# An antibody Fv against a GIY-YIG domain protein

The starting Fv sat across several helices of a GIY-YIG domain-containing protein from Flavobacteriaceae, reaching onto a neighbouring strand and loop.

Target sequence: MIQNPVFTIKKFDFDSSLVDEFNNIHYVKDLWPIVYILSDGNVNEAYIGETTDAYARMSSHLKNNIKNKLTAIHLISSEKFNKSATLDIESNLIKYISGDGQYKLINGNIGLV

Starting design: VH: EVQLEQSGAELMKPGASVKISCKATGYTFTNNPIEWIKQRPGHSLEWIGEIFPKDGESYYNEKVKGKVTFTADASSNTAYMQLSSLTSEDSAVYYCARLSFKDDYWGQGTTLTVSS VL: DIELTQSPATLSVTPGDSVSLSCRASQSISSLLHWYQQKSHESPRLLIKYAKRLISGIPSRFSGSGSGTDFTLSINSVETEDFGVYFCQQDYAFPLTFGGGTKLDIK

Residues are numbered sequentially along each chain. Salt bridges joined heavy K54 to target E50 and E90, heavy E57 to target K67, and light D91 to target K63. Heavy F101 and light Y50 both lay against target Y55. All structures and changes in binding came from computation, not experiment. Each step modified the incumbent, the best design so far.

## 1. Heavy F101Y

In CDR-H3, heavy F101 rested against target N23 and Y55. Adding a hydroxyl was predicted to leave binding about the same, and the incumbent stayed. Tyrosine kept the Y55 contact but lost N23, suggesting that the former mattered more.

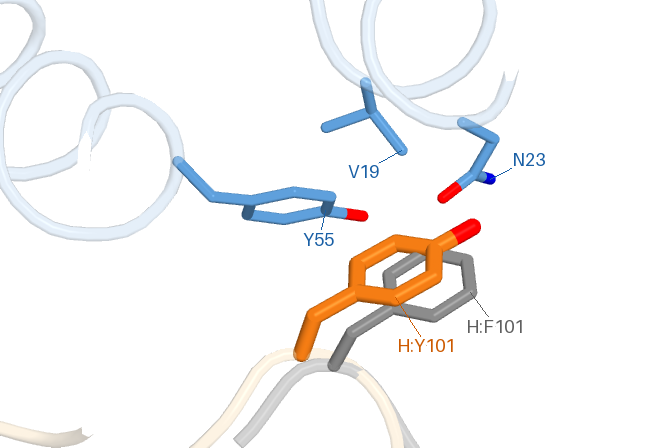
Heavy F101Y, old binder overlaid on the new pose, with the old side chain gray, the new orange, and target V19, N23 and Y55 blue. These views use one predicted model apiece and draw its polar contacts as dashes; the text counts only contacts that most of the models share.

## 2. Heavy S58L

Heavy S58, in CDR-H2, had no consistent target contact. Predicted binding hardly moved with leucine, which was not kept. It too found no partner, probably explaining the indifference.

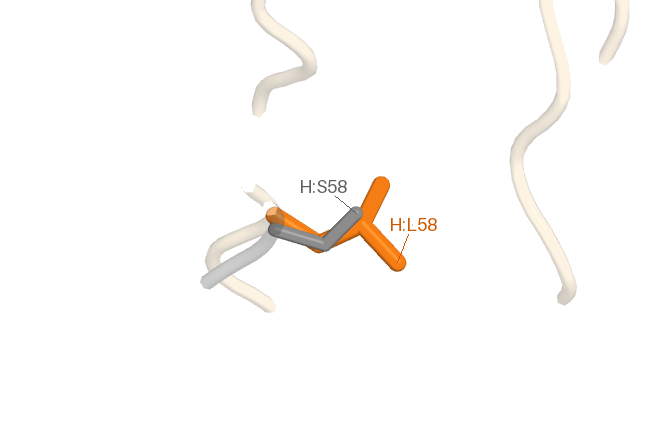
Heavy S58L, with no target residue close enough to draw.

## 3. Light Y50F

Light Y50, in CDR-L2, touched target V19 and Y55 and hydrogen-bonded to the latter. Removing its hydroxyl made little predicted difference, so tyrosine remained. Phenylalanine preserved the packing without the hydrogen bond, which thus seemed dispensable while a ring was present.

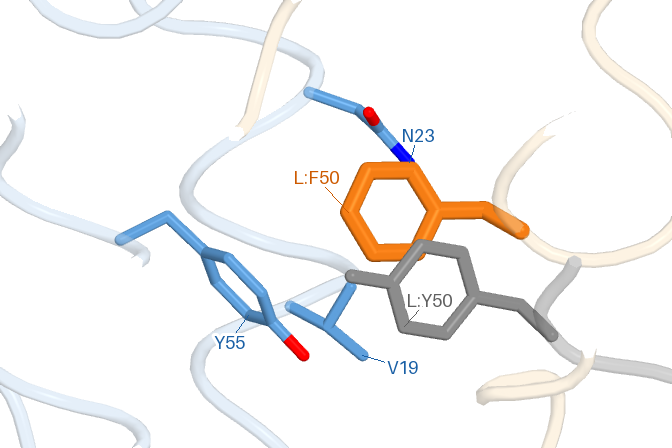
Light Y50F beside target V19, N23 and Y55.

## 4. Heavy E50T

Heavy E50, in CDR-H2, hydrogen-bonded to target S60. Threonine was predicted to be roughly neutral and was set aside. That bond vanished, as did the bridge from heavy K54 to target E90, but new packing of heavy P33 and F52 against target A56 may have compensated.

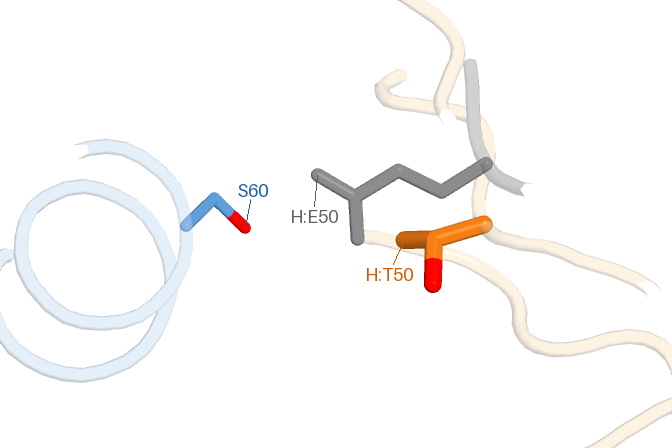
Heavy E50T beside target S60.

## 5. Light L32N

Light L32, in CDR-L1, only grazed target V19. Asparagine was predicted to impair binding, and leucine stayed. The variant could not be placed reliably, though a polar amide may have been ill suited to the nonpolar valine nearby.

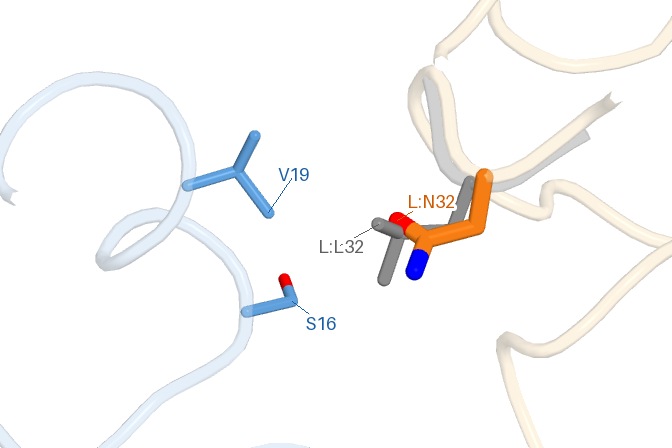
Light L32N with target S16 and V19.

## 6. Heavy F52Y and light F94Y

Heavy F52 lay against target R57 and S60, and light F94 against target S60 and K63. Together, the two tyrosines were predicted to improve binding, and the variant became the incumbent.

The rings kept R57 and K63 respectively, while both left S60. Light D91 exchanged its salt bridge with target K63 for a backbone hydrogen bond. Hydroxyls may have suited these charged surroundings, but the contacts gave no clear explanation, and neither substitution could be credited alone.

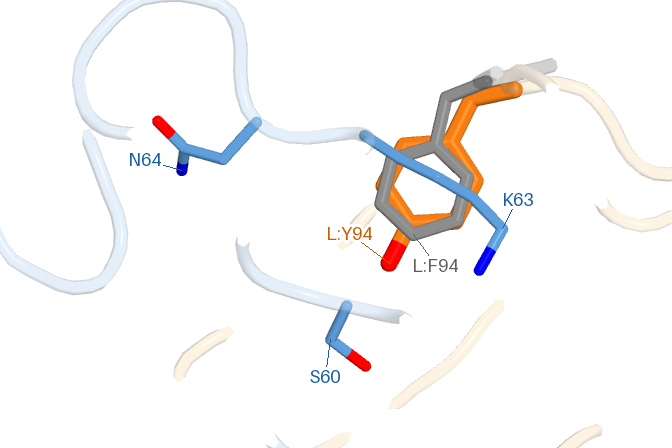
Light F94Y with target S60, K63 and N64.

## 7. Light A93P

Light A93, in CDR-L3, made glancing contact with target K63. Proline was predicted to impair binding severely and was rejected. No dependable pose emerged. Proline restricts the backbone and lacks an amide hydrogen, so it may have distorted the loop that met K63.

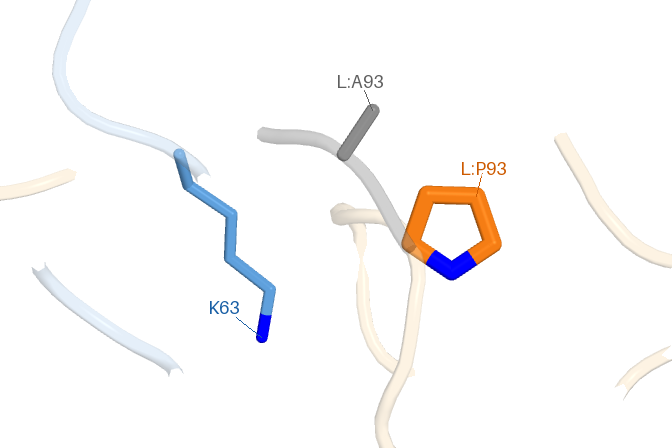
Light A93P near target K63.

## 8. Heavy N31L

In CDR-H1, heavy N31 hydrogen-bonded to target T52 and K83. With leucine, predicted binding was essentially unchanged, and the incumbent stood. The new side chain settled against target E50 and T51, apparently trading hydrogen bonds for packing of similar worth.

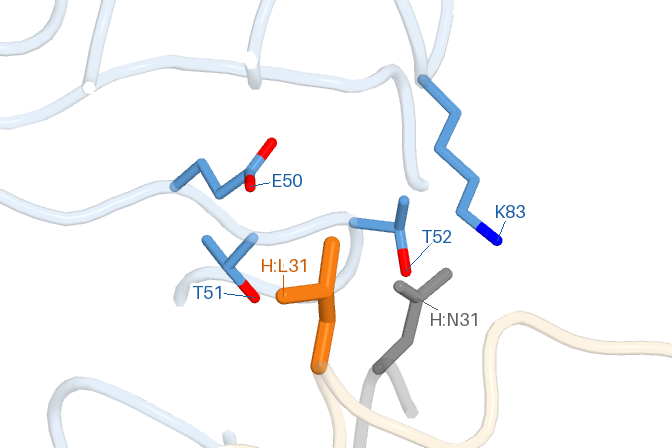
Heavy N31L among target E50, T51, T52 and K83.

## 9. Heavy F101E

In the incumbent, heavy F101 contacted target V19, N23 and Y55. The substitution was predicted to impair binding and was dropped. Its pose was uncertain, but since tyrosine had been tolerated, the likely cost lay in replacing a ring with a charge on a largely nonpolar patch.

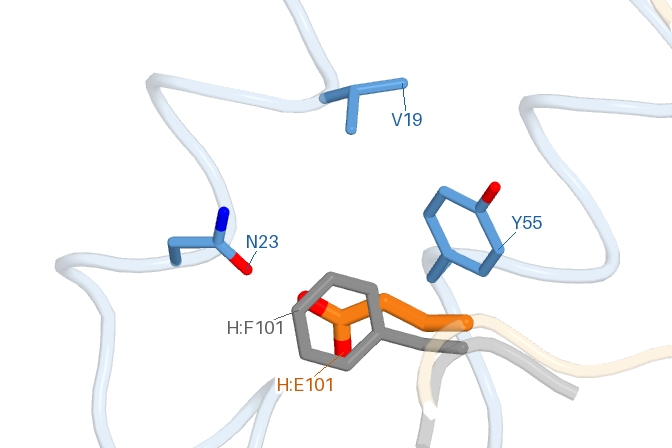
Heavy F101E with target V19, N23 and Y55.

## 10. Heavy E57R

Heavy E57, in CDR-H2, formed salt bridges with target R57 and K67 and touched target I110. Reversing its charge was predicted to impair binding greatly, so glutamate remained. Although no trustworthy pose was obtained, repulsion from those basic residues was a plausible cause.

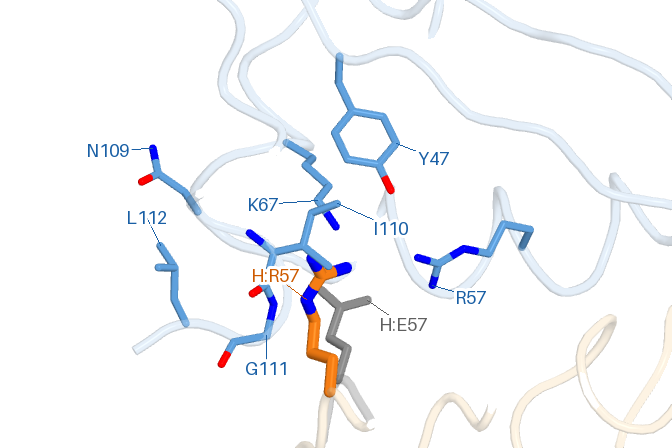
Heavy E57R, overlaid on the earlier design's pose, with target residues including R57, K67 and I110.

## 11. Light Y50N

By now, light Y50 rested only on target V19. Asparagine was predicted to improve binding and was carried forward. It packed against target Y55 and hydrogen-bonded to it, while light L32 took up V19. Heavy Y52 and E57 gained hydrogen bonds to target R57 and N64, respectively. The smaller residue may have let the Fv settle more favorably.

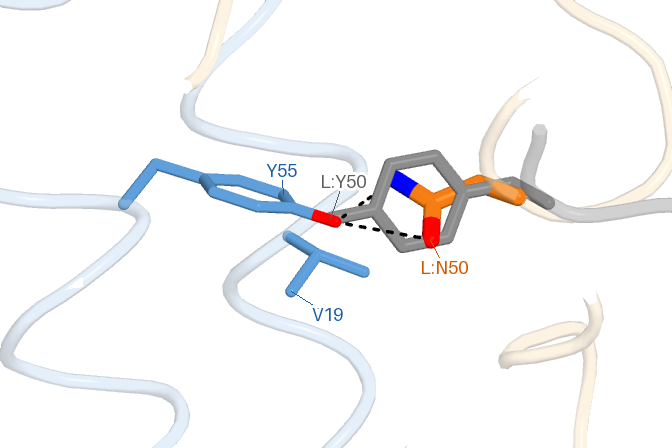
Light Y50N beside target V19 and Y55.

## 12. Light Y92F

Light Y92, in CDR-L3, brushed target S16 and K63. No appreciable change in binding was predicted for phenylalanine, and tyrosine was retained. The new ring lay against S16, and the hydroxyl seemed to have contributed little.

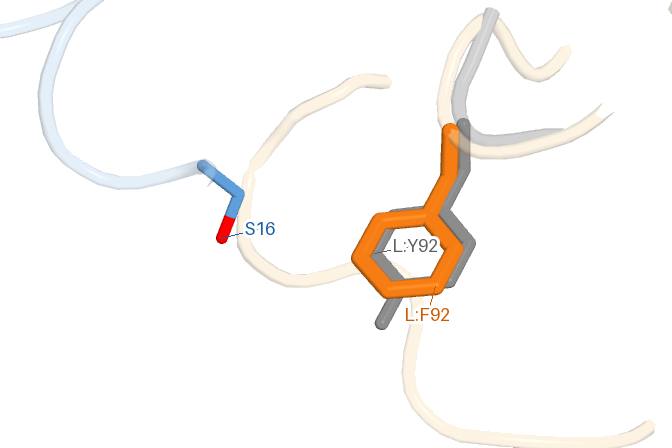
Light Y92F beside target S16.

## 13. Light N50W

Light N50 met target Y55 through packing and a hydrogen bond. Tryptophan left predicted binding about level, and the incumbent held. It made both interactions and also reached target V19, so small size alone was unlikely to explain the earlier gain from asparagine.

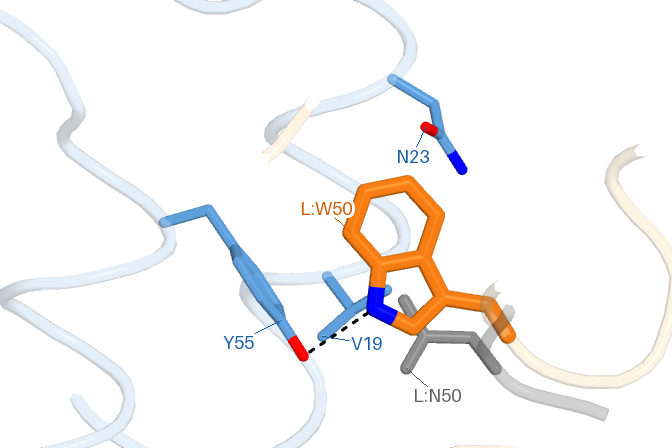
Light N50W with target V19, N23 and Y55.

## 14. Light Y94I

The ring of light Y94 lay against target K63. Isoleucine was predicted to impair binding sharply and was discarded. The complex could not be modelled with confidence. Phenylalanine and tyrosine both offered the lysine a flat face, which a branched side chain probably could not replace.

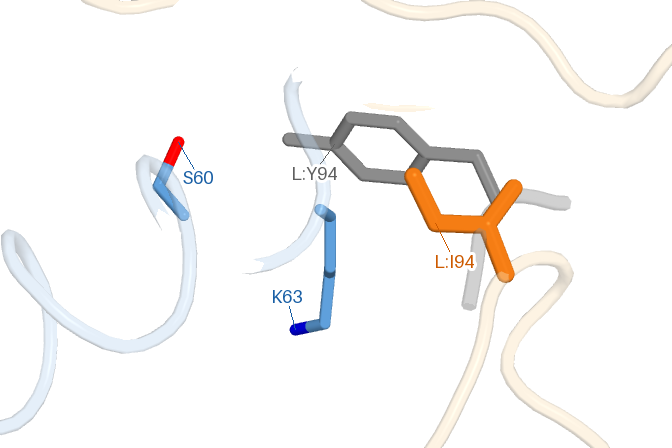
Light Y94I with target S60 and K63.

## 15. Light D91K

Light D91, in CDR-L3, was again salt-bridged to target K63 in the incumbent. Lysine here was predicted to impair binding heavily and was not adopted. A backbone hydrogen bond replaced the bridge, and the neighbouring positive charges presumably repelled each other.

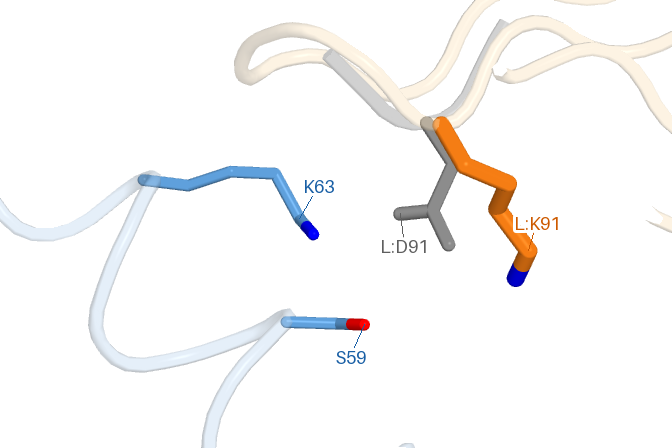
Light D91K beside target S59 and K63.

## 16. Light D91N

The same aspartate, paired with target K63, was exchanged for its neutral amide. This substitution was predicted to improve binding, giving a new incumbent. Light N91 hydrogen-bonded to K63, although the heavy-chain hydrogen bonds gained in step 11 disappeared. The contacts alone did not explain the gain. Asparagine may have cost less to remove from water than aspartate, while avoiding the repulsion expected of lysine.

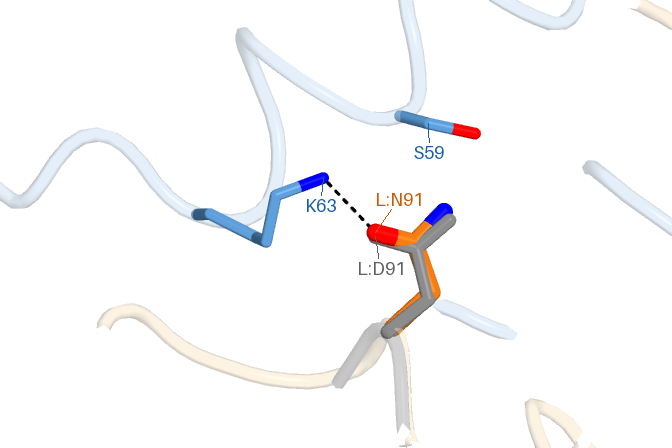
Light D91N beside target S59 and K63.

## The resulting design

The best design carried heavy F52Y with light Y50N, D91N and F94Y. It was predicted to bind far better than the start, with moderate confidence in the modelled interface.

Final design: VH: EVQLEQSGAELMKPGASVKISCKATGYTFTNNPIEWIKQRPGHSLEWIGEIYPKDGESYYNEKVKGKVTFTADASSNTAYMQLSSLTSEDSAVYYCARLSFKDDYWGQGTTLTVSS VL: DIELTQSPATLSVTPGDSVSLSCRASQSISSLLHWYQQKSHESPRLLIKNAKRLISGIPSRFSGSGSGTDFTLSINSVETEDFGVYFCQQNYAYPLTFGGGTKLDIK

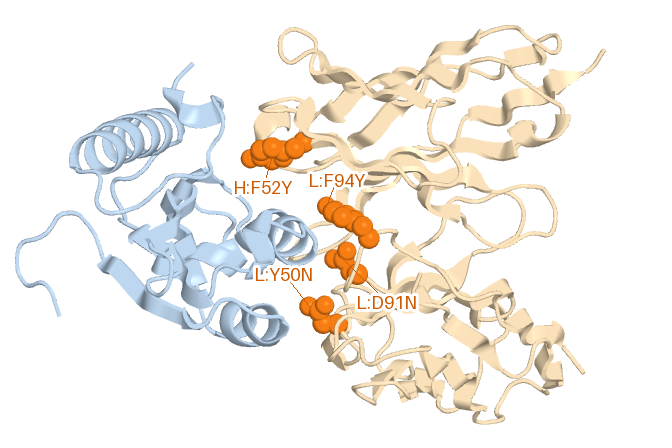
The whole final complex, target pale blue and binder pale orange, with side chains that differ from the start as orange spheres.

## What the target asked of a binder

Around target K63, the predictions favored a neutral hydrogen-bonding amide at light 91 and an aromatic ring at light 94. Tyrosine there was favored jointly with tyrosine at heavy 52, against target R57.

On the patch formed by target V19 and Y55, they favored an aromatic residue at heavy 101 and nonpolar leucine at light 32. At light 50, asparagine and tryptophan served about equally, each packing against Y55 and hydrogen-bonding to it.

Target R57 and K67 were best met by an acid at heavy 57. Heavy K54 bridged to target E50 and E90 in the final model, but was never varied. Heavy 31, 50 and 58 and light 92 tolerated the substitutions tried without benefiting.

The predictions argued most strongly against positive charge at heavy 57 or light 91, proline at light 93 and isoleucine at light 94, and also against glutamate at heavy 101 and asparagine at light 32.